User: The target is a bacterial glycosyltransferase, with this sequence: KQLKEKSKNKKRVFSLGRLVYYKGFENLVNAANFLPEDTIILIGGCGELYDELADSILSNKLEGKVVLLGEIKYEQLSAYYQVCDVFCLPSIHESEAFGVVQIEAMSYGKPVVSTNIKNSGVPWVNENGISGVVVEPNEPHELAKAILTILNNPAGFSLGALERYRKLFTRDKMISSLIGLYQNIKIGNEKE
The starting binder is a nanobody, numbered sequentially along its chain: QVQLVESGGGLVQAGGSLRLSCAASGSISSFIFLGWYRQAPGKQRELVAVIALLVSTFYADSVEGRSTISSDNAKNTVYLQLSSLKPEDTAVYYCNAVRVTDPSGYDEESYWGQGTQVTVSS

Predicted complex (target, then binder):
Amino acid sequence: KQLKEKSKNKKRVFSLGRLVYYKGFENLVNAANFLPEDTIILIGGCGELYDELADSILSNKLEGKVVLLGEIKYEQLSAYYQVCDVFCLPSIHESEAFGVVQIEAMSYGKPVVSTNIKNSGVPWVNENGISGVVVEPNEPHELAKAILTILNNPAGFSLGALERYRKLFTRDKMISSLIGLYQNIKIGNEKE
Amino acid sequence: QVQLVESGGGLVQAGGSLRLSCAASGSISSFIFLGWYRQAPGKQRELVAVIALLVSTFYADSVEGRSTISSDNAKNTVYLQLSSLKPEDTAVYYCNAVRVTDPSGYDEESYWGQGTQVTVSS
């Protein structure tokens, strides 16, 4: 509720993850310098880089344009995905194996901006030009351009994101392939 | 702790076929991604094939039409069938398994095997 009021009538970019070096959030903070006044960036999560990112926001005079949300309770995550216009995963290293949060965003029909991390599944999950835009890592200006590209055709990229999700990651795909397993498969929740 | 052990590599002539196996010490149904990467001498490791949610498959362009990834849940094993092999396919092939470690899904845990050598002679 408070978040919706702070970002009312703005375009919302959502990003989520631990605030550690390989997640590349400093590039997303810097990307805000190239975005119009009507765009707000919301970064969920905690981690060792929290104070450094907060300092960067202040030194660049980005208060109100980039908001560090802190830890988001699991039951609140769907609301952030639902209200965003673009999801951004700015990771810079193969420690990001696939970027499962991209799949979550796509399940809500949300286009994704992510990075071309070599030796990673990240640029495979997000299909450039279809479900979103893929840019080279460590390029804040390119992140901003990708966000704007999506915001200039939000319906097209939203459809592309949902279509990619349905093609590769839904139970509907599984029904066509496997008898009897459809109802029992739990995505991302299985524990061993 | 899950261990992944690859097998089935070896020397093969161009145009031949190989089936690579990856045996897991635990249940493969706990992983959202299971796949194969390869690394040729002097090159970066690259994605070859992945099976998501034990159903959805993806193949790198370089092996599209010449490879099939599959799994046997009862044996906790992932397979990569390679055919029409080329000298460019020479590499160490690695099995990879990925799962999430929290309900939000933003932290991933990735497991790798030690690799199996595939050598394609002309």
All structures and binding effects here are computed, so however plausible they seem, none has been measured.

Suppose S56D and V98L were introduced into the binder. What would happen to its binding?

Reply: It would probably weaken sharply. Originally, the binder's S56 in CDR2 grazes the target's L168, and its V98 in CDR3 rests against the target's A97 and F98. The variant cannot be placed reliably, so its new contacts are unknown. A charge beside a leucine or a reshaped side chain at 98 could each be responsible. The starting design remains the running best.

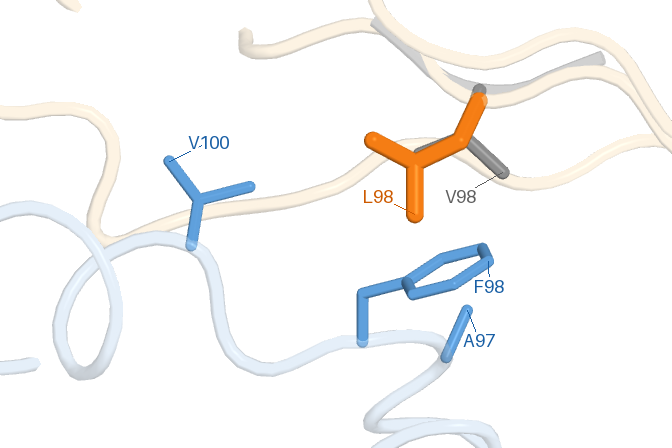
V98L near the target's A97, F98 and V100, with the old side chain gray, the new one orange and target residues blue. Here and below, any dashes link polar atoms that lie close in one sampled model; the description keeps to bonds found in a majority of the models.

User: Assume V50P and V98I were introduced. Is binding predicted to drop?

Reply: No, it is predicted to stay about level. The binder's I98 keeps valine's contacts with the target's A97 and F98, plausibly because both side chains branch at the beta carbon. In CDR2, P50 gives up valine's contact with the target's F98, at no evident net cost. Neither mutation is kept.

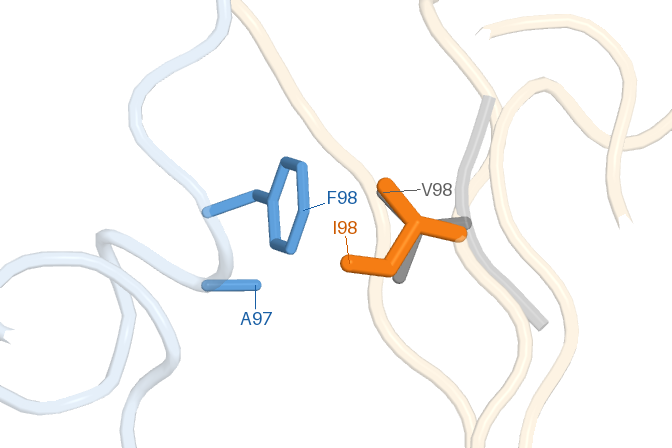
V98I with the target's A97 and F98.

User: Do S30R and F33P do anything to binding at all?

Reply: Yes, they are predicted to weaken it. Both lie in CDR1, where position 30 has no lasting target contact as serine or arginine. The binder's F33 lies against the target's F98 and I103, whereas P33 reaches only F98. Lost hydrophobic coverage is a likely cause, though the mutations are not separated. Both are dropped.

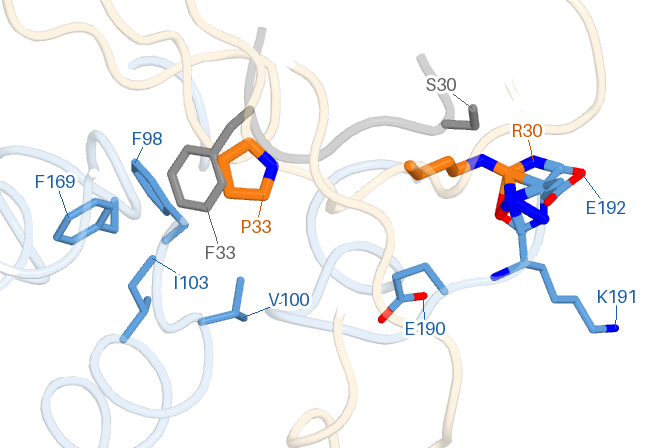
F33P and S30R, with target residues including F98, I103 and F169.

User: How would you characterise the impact of S56P and Y106L on the bound state?

Reply: The modelled bound state is destabilised. The binder's Y106 in CDR3 normally sits against the target's L16, G17 and R18, and its backbone hydrogen-bonds to K23. The variant has no trustworthy pose to compare. Leucine may cover that surface less well, or proline may distort CDR2 near the target's L168. The running best is unchanged.

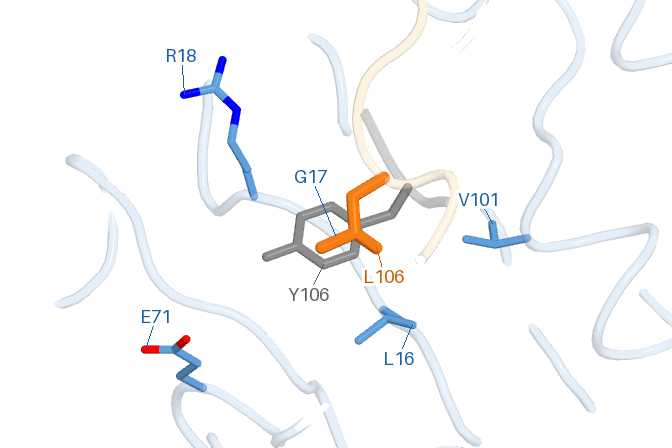
Y106L with target residues including L16, G17 and R18.

User: Quick question: do F58M and G105Y make the binder bind the target better?

Reply: Yes, predicted binding goes up. In CDR2, M58 leans on the target's W124 as phenylalanine did. In CDR3, G105 only skimmed the target's V100 and V101, while Y105 lies against L16, G17 and G45.

The pose shifts too. The binder's D102 gains a salt bridge to the target's R18, its Y106 trades G17 and R18 for V101 and E104, and its V55 leaves K173. The added aromatic surface may drive the gain, but its share is not isolated. This variant becomes the running best.

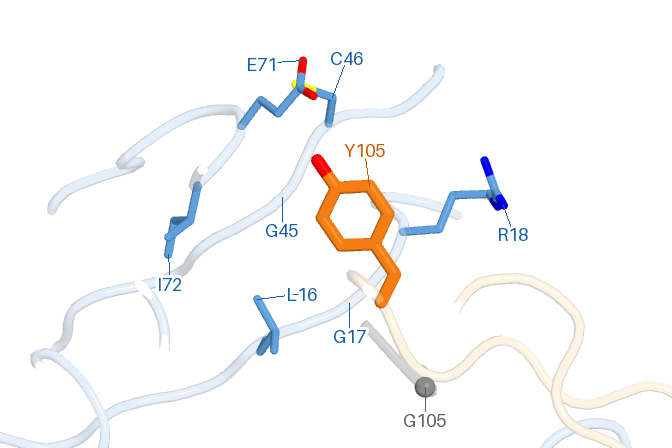
G105Y near the target's L16, G17 and G45, with the old binder laid onto the new pose.

User: Do G26L and M58S undermine what the running best already does well?

Reply: No, the variant is predicted to keep pace. The binder's S58 still touches the target's W124 and adds a hydrogen bond to it, perhaps making up for its smaller size. In CDR1, L26 loses glycine's faint contact with the target's E192. Elsewhere, the binder's Q44 gains the target's K118, while its V100 and Y106 lose the target's V100 and L16, respectively. Neither mutation is carried forward.

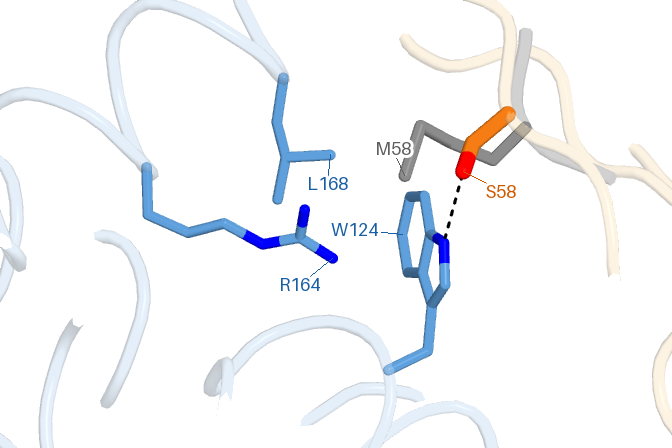
M58S with the target's W124, R164 and L168.

User: Suppose S27H and V98F were introduced. What would happen to binding?

Reply: It would probably weaken a great deal. In CDR1, H27 loses serine's marginal contact with the target's E190. The phenylalanine at binder position 98 retains the target's A97 and F98 and also reaches its V100. However, the binder's I32 loses that same V100, and its E108 stops resting on the target's F98. The ring may be crowding out its neighbours, though S27H could contribute. Both are discarded.

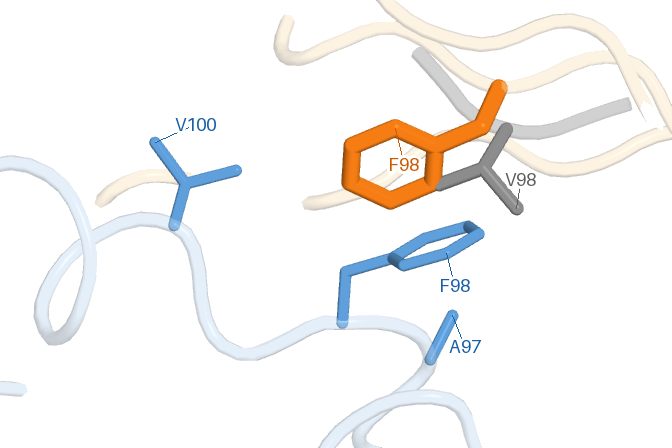
V98F with the target's A97, F98 and V100.

User: Assume L54A were introduced. Is binding predicted to drop?

Reply: No, it is predicted to stay level. This CDR2 position makes no consistent target contact as leucine or alanine, so trimming it presumably removes little that matters. The running best keeps L54.

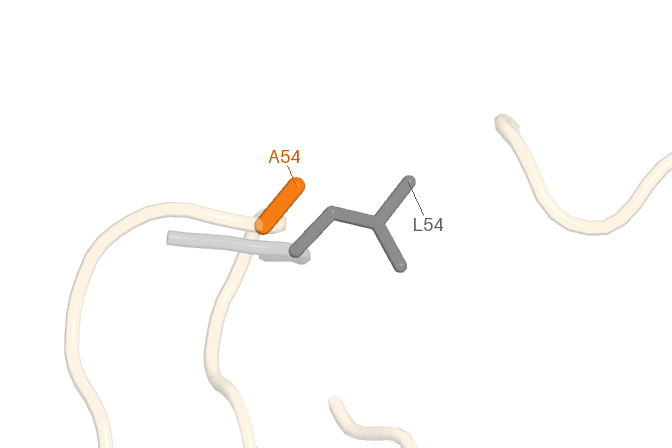
L54A, with no target residue close enough to be drawn.

User: Do S56N and M58F do anything to binding at all?

Reply: Not really, the pair is predicted to be neutral. In the running best, the binder's S56 hydrogen-bonds to the backbone of the target's L168, whereas N56 only brushes L168, F169 and T170. The restored F58 touches L168 as well as W124, and the binder's Q44 picks up the target's K118. These gains may offset the lost bond. S56 and M58 stay.

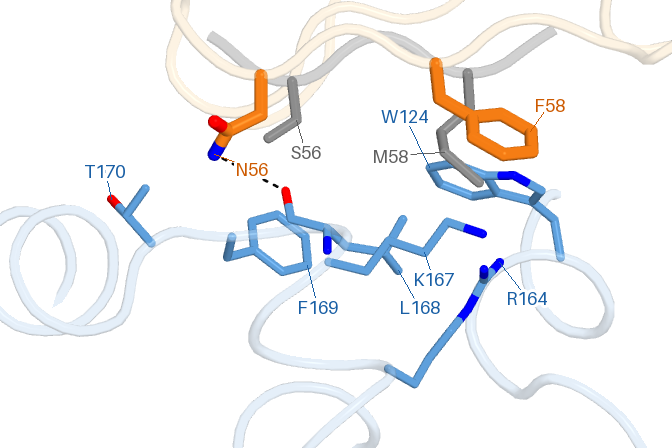
S56N and M58F, with target residues including W124, L168, F169 and T170.

User: How would you characterise the impact of S104P and S110Q on the bound state?

Reply: The modelled bound state is stabilised. Both mutations are in CDR3. S104 only grazed the target's L16, Y74 and L77, while P104 settles against I72 and L77, nonpolar partners that suit a proline ring. S110 hardly reached the target's A97, but the longer Q110 rests on it and hydrogen-bonds to the backbone of E94.

The binder's A60 also gains the target's W124, while its Y106 loses L16 and V101. Either mutation could supply the benefit, and both enter the running best.

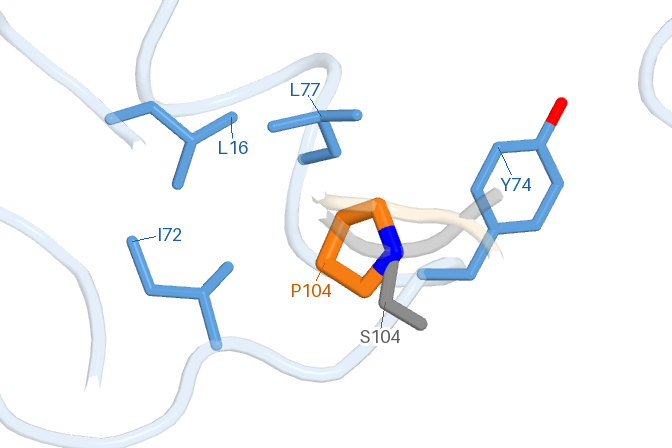
S104P with the target's L16, I72, Y74 and L77.

User: Does V100P make the binder bind the target better?

Reply: Yes, predicted binding goes up. The binder's V100 in CDR3 was resting on the target's Y182, while P100 only just reaches the target's own V100, so contacts do not explain the gain. Proline restricts the backbone and may hold the loop in a suitable shape. P100 joins the running best.

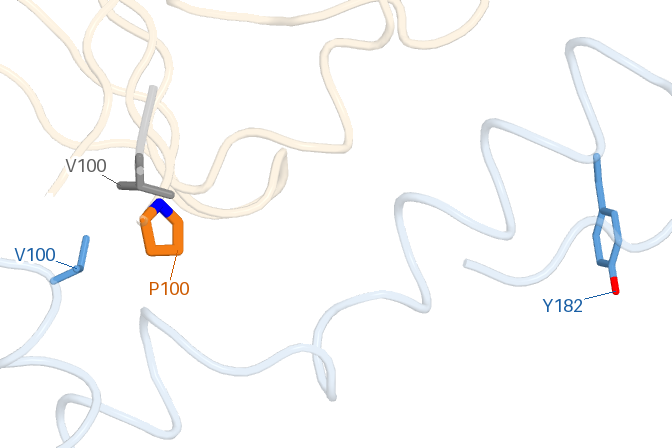
The binder's V100P with the target's V100 and Y182.

User: Does S56A undermine what the running best already does well?

Reply: Yes, it is predicted to weaken binding. The binder's A56 still touches the target's L168 but lacks the hydroxyl that bonded to its backbone. As this is the only mutation, that bond appears to matter. Asparagine's earlier tolerance may reflect its wider reach or the accompanying M58F. S56 is retained.

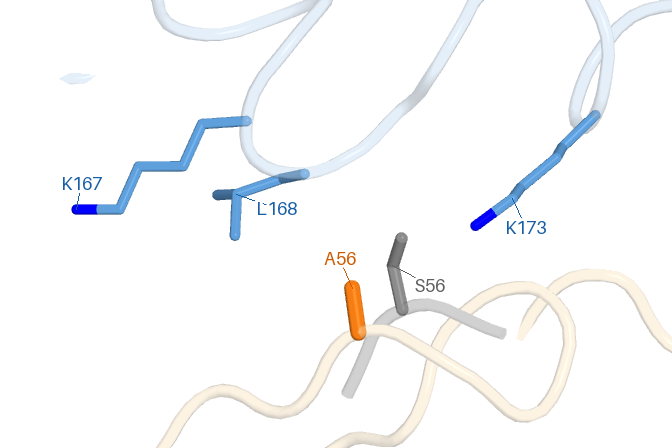
S56A with the target's K167, L168 and K173.

User: Suppose L54A and T101S were introduced. What would happen to binding?

Reply: It would probably weaken. Neither binder position holds a target contact before or after. Elsewhere, the binder's Y106 gains the target's L77 and its Q110 bonds to the backbone of S95, so contacts leave the decline unexplained. L54A alone was neutral in an earlier design, which points tentatively to T101S, perhaps through a looser CDR3. Neither is kept.

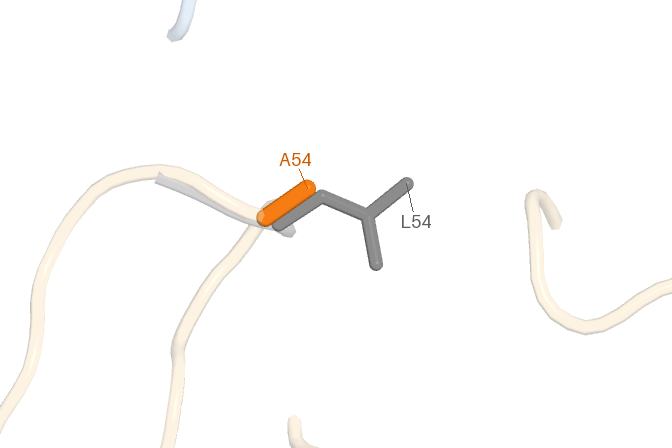
L54A, with no target residue near enough to appear.

User: Assume V50I were introduced. Is binding predicted to drop?

Reply: Yes, it is predicted to drop steeply. Like valine, the binder's I50 touches the target's F98 and W124. But the binder's framework residue L47 loses both, and its F33 swaps the target's F169 for W124. New hydrogen bonds, from the binder's R45 backbone to the target's N119 and from Q110 to the S95 backbone, apparently do not compensate. The extra carbon seems to disrupt a close fit, consistent with the compact proline being tolerated earlier. V50 stays.

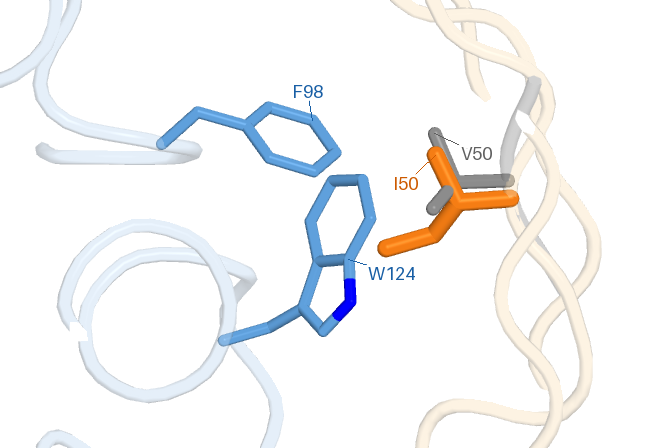
V50I with the target's F98 and W124.

User: Does M58V do anything to binding at all?

Reply: Yes, it is predicted to weaken it greatly. The binder's V58 still meets the target's W124, but its F33 loses the target's F169 and its L47 loses F98, while its Y37 and R45 gain contacts with N119. Serine and phenylalanine were both tolerated here in paired mutations, so size alone is a poor explanation. Valine's branching next to the backbone may disturb the surrounding fit. M58 stays.

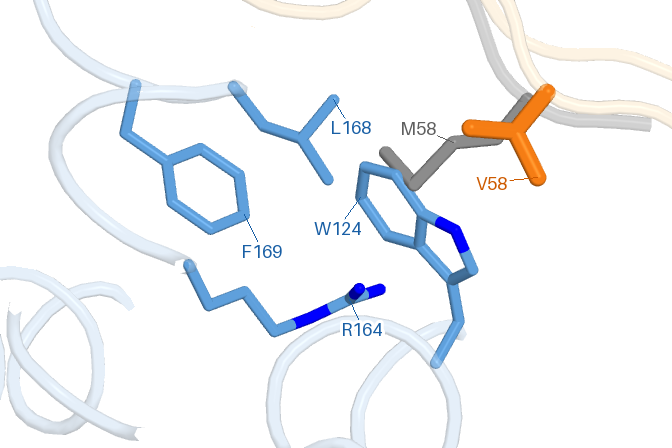
M58V with the target's W124, R164, L168 and F169.

User: How would you characterise the impact of F33L and L53H on the bound state?

Reply: The modelled bound state is strongly destabilised. The binder's L33 keeps the target's F98, I103 and F169 but cannot reach V125 as phenylalanine did. In CDR2, H53 keeps leucine's contacts with the target's F169 and T170, adding R171 and a hydrogen bond to the F169 backbone.

Meanwhile, the binder's V98 loses the target's A97, its E108 stops resting on F98, and its D107 approaches the similarly negative E96, although Q110 gains a bond to the S95 backbone. Poorer hydrophobic filling and charge repulsion may outweigh the additions, but neither mutation can be singled out. Both are dropped.

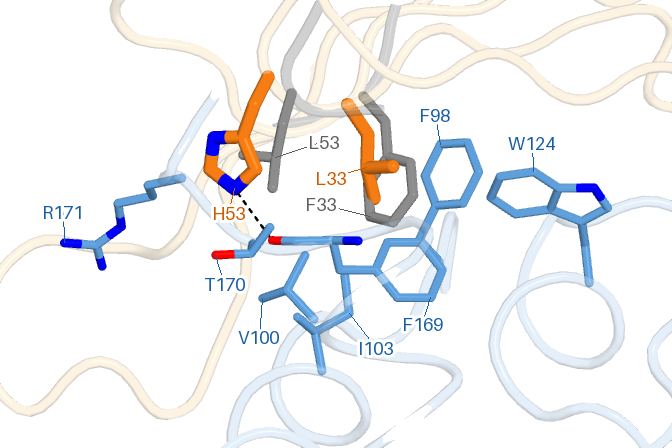
F33L and L53H, with target residues including F98, I103, F169, T170 and R171.

User: Which design is best overall, and what does this target want from a binder?

Reply: The best carries F58M, V100P, S104P, G105Y and S110Q: QVQLVESGGGLVQAGGSLRLSCAASGSISSFIFLGWYRQAPGKQRELVAVIALLVSTMYADSVEGRSTISSDNAKNTVYLQLSSLKPEDTAVYYCNAVRPTDPPYYDEEQYWGQGTQVTVSS

It is predicted to bind far better than the starting design, with a confidently modelled interface.

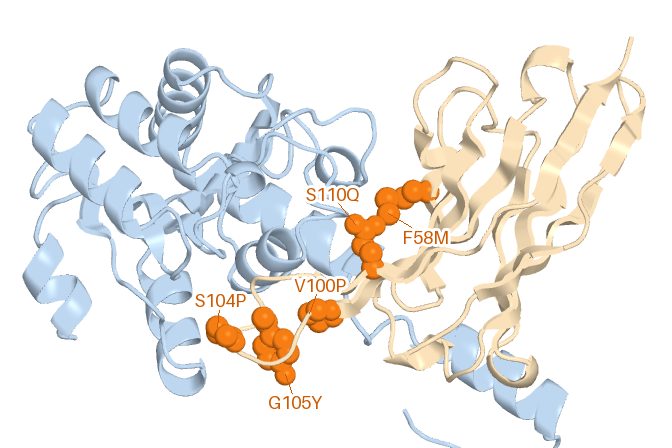
The final complex, with the target pale blue, the binder pale orange and side chains that differ from the start as orange spheres.

The predictions favor closely fitted hydrophobic side chains on the target's F98, I103, W124, V125 and F169. The binder covers this patch with an aromatic F33, compact V50 and flexible M58, supported by L47, A52, L53, A60 and V98. At its edge, the small hydroxyl of the binder's S56 bonds to the target's L168 backbone.

In CDR3, the binder's E108 hydrogen-bonds to the target's backbone from A97 to V100, despite the nearby E96, and its D107 forms salt bridges with R18 and K23. Both acids appear well placed, though neither is varied. The predictions also favor proline at binder position 100 and, as parts of paired mutations, P104, Y105 and Q110, although P104 and Y105 are not among the final model's main contacts.

They disfavor isoleucine at binder position 50, valine at 58 and alanine at 56. Less certainly, they argue against shrinking F33, placing leucine or phenylalanine at 98, and replacing T101 or Y106. On this target, a mutation that keeps its own contacts can still lower predicted binding when its neighbours lose theirs.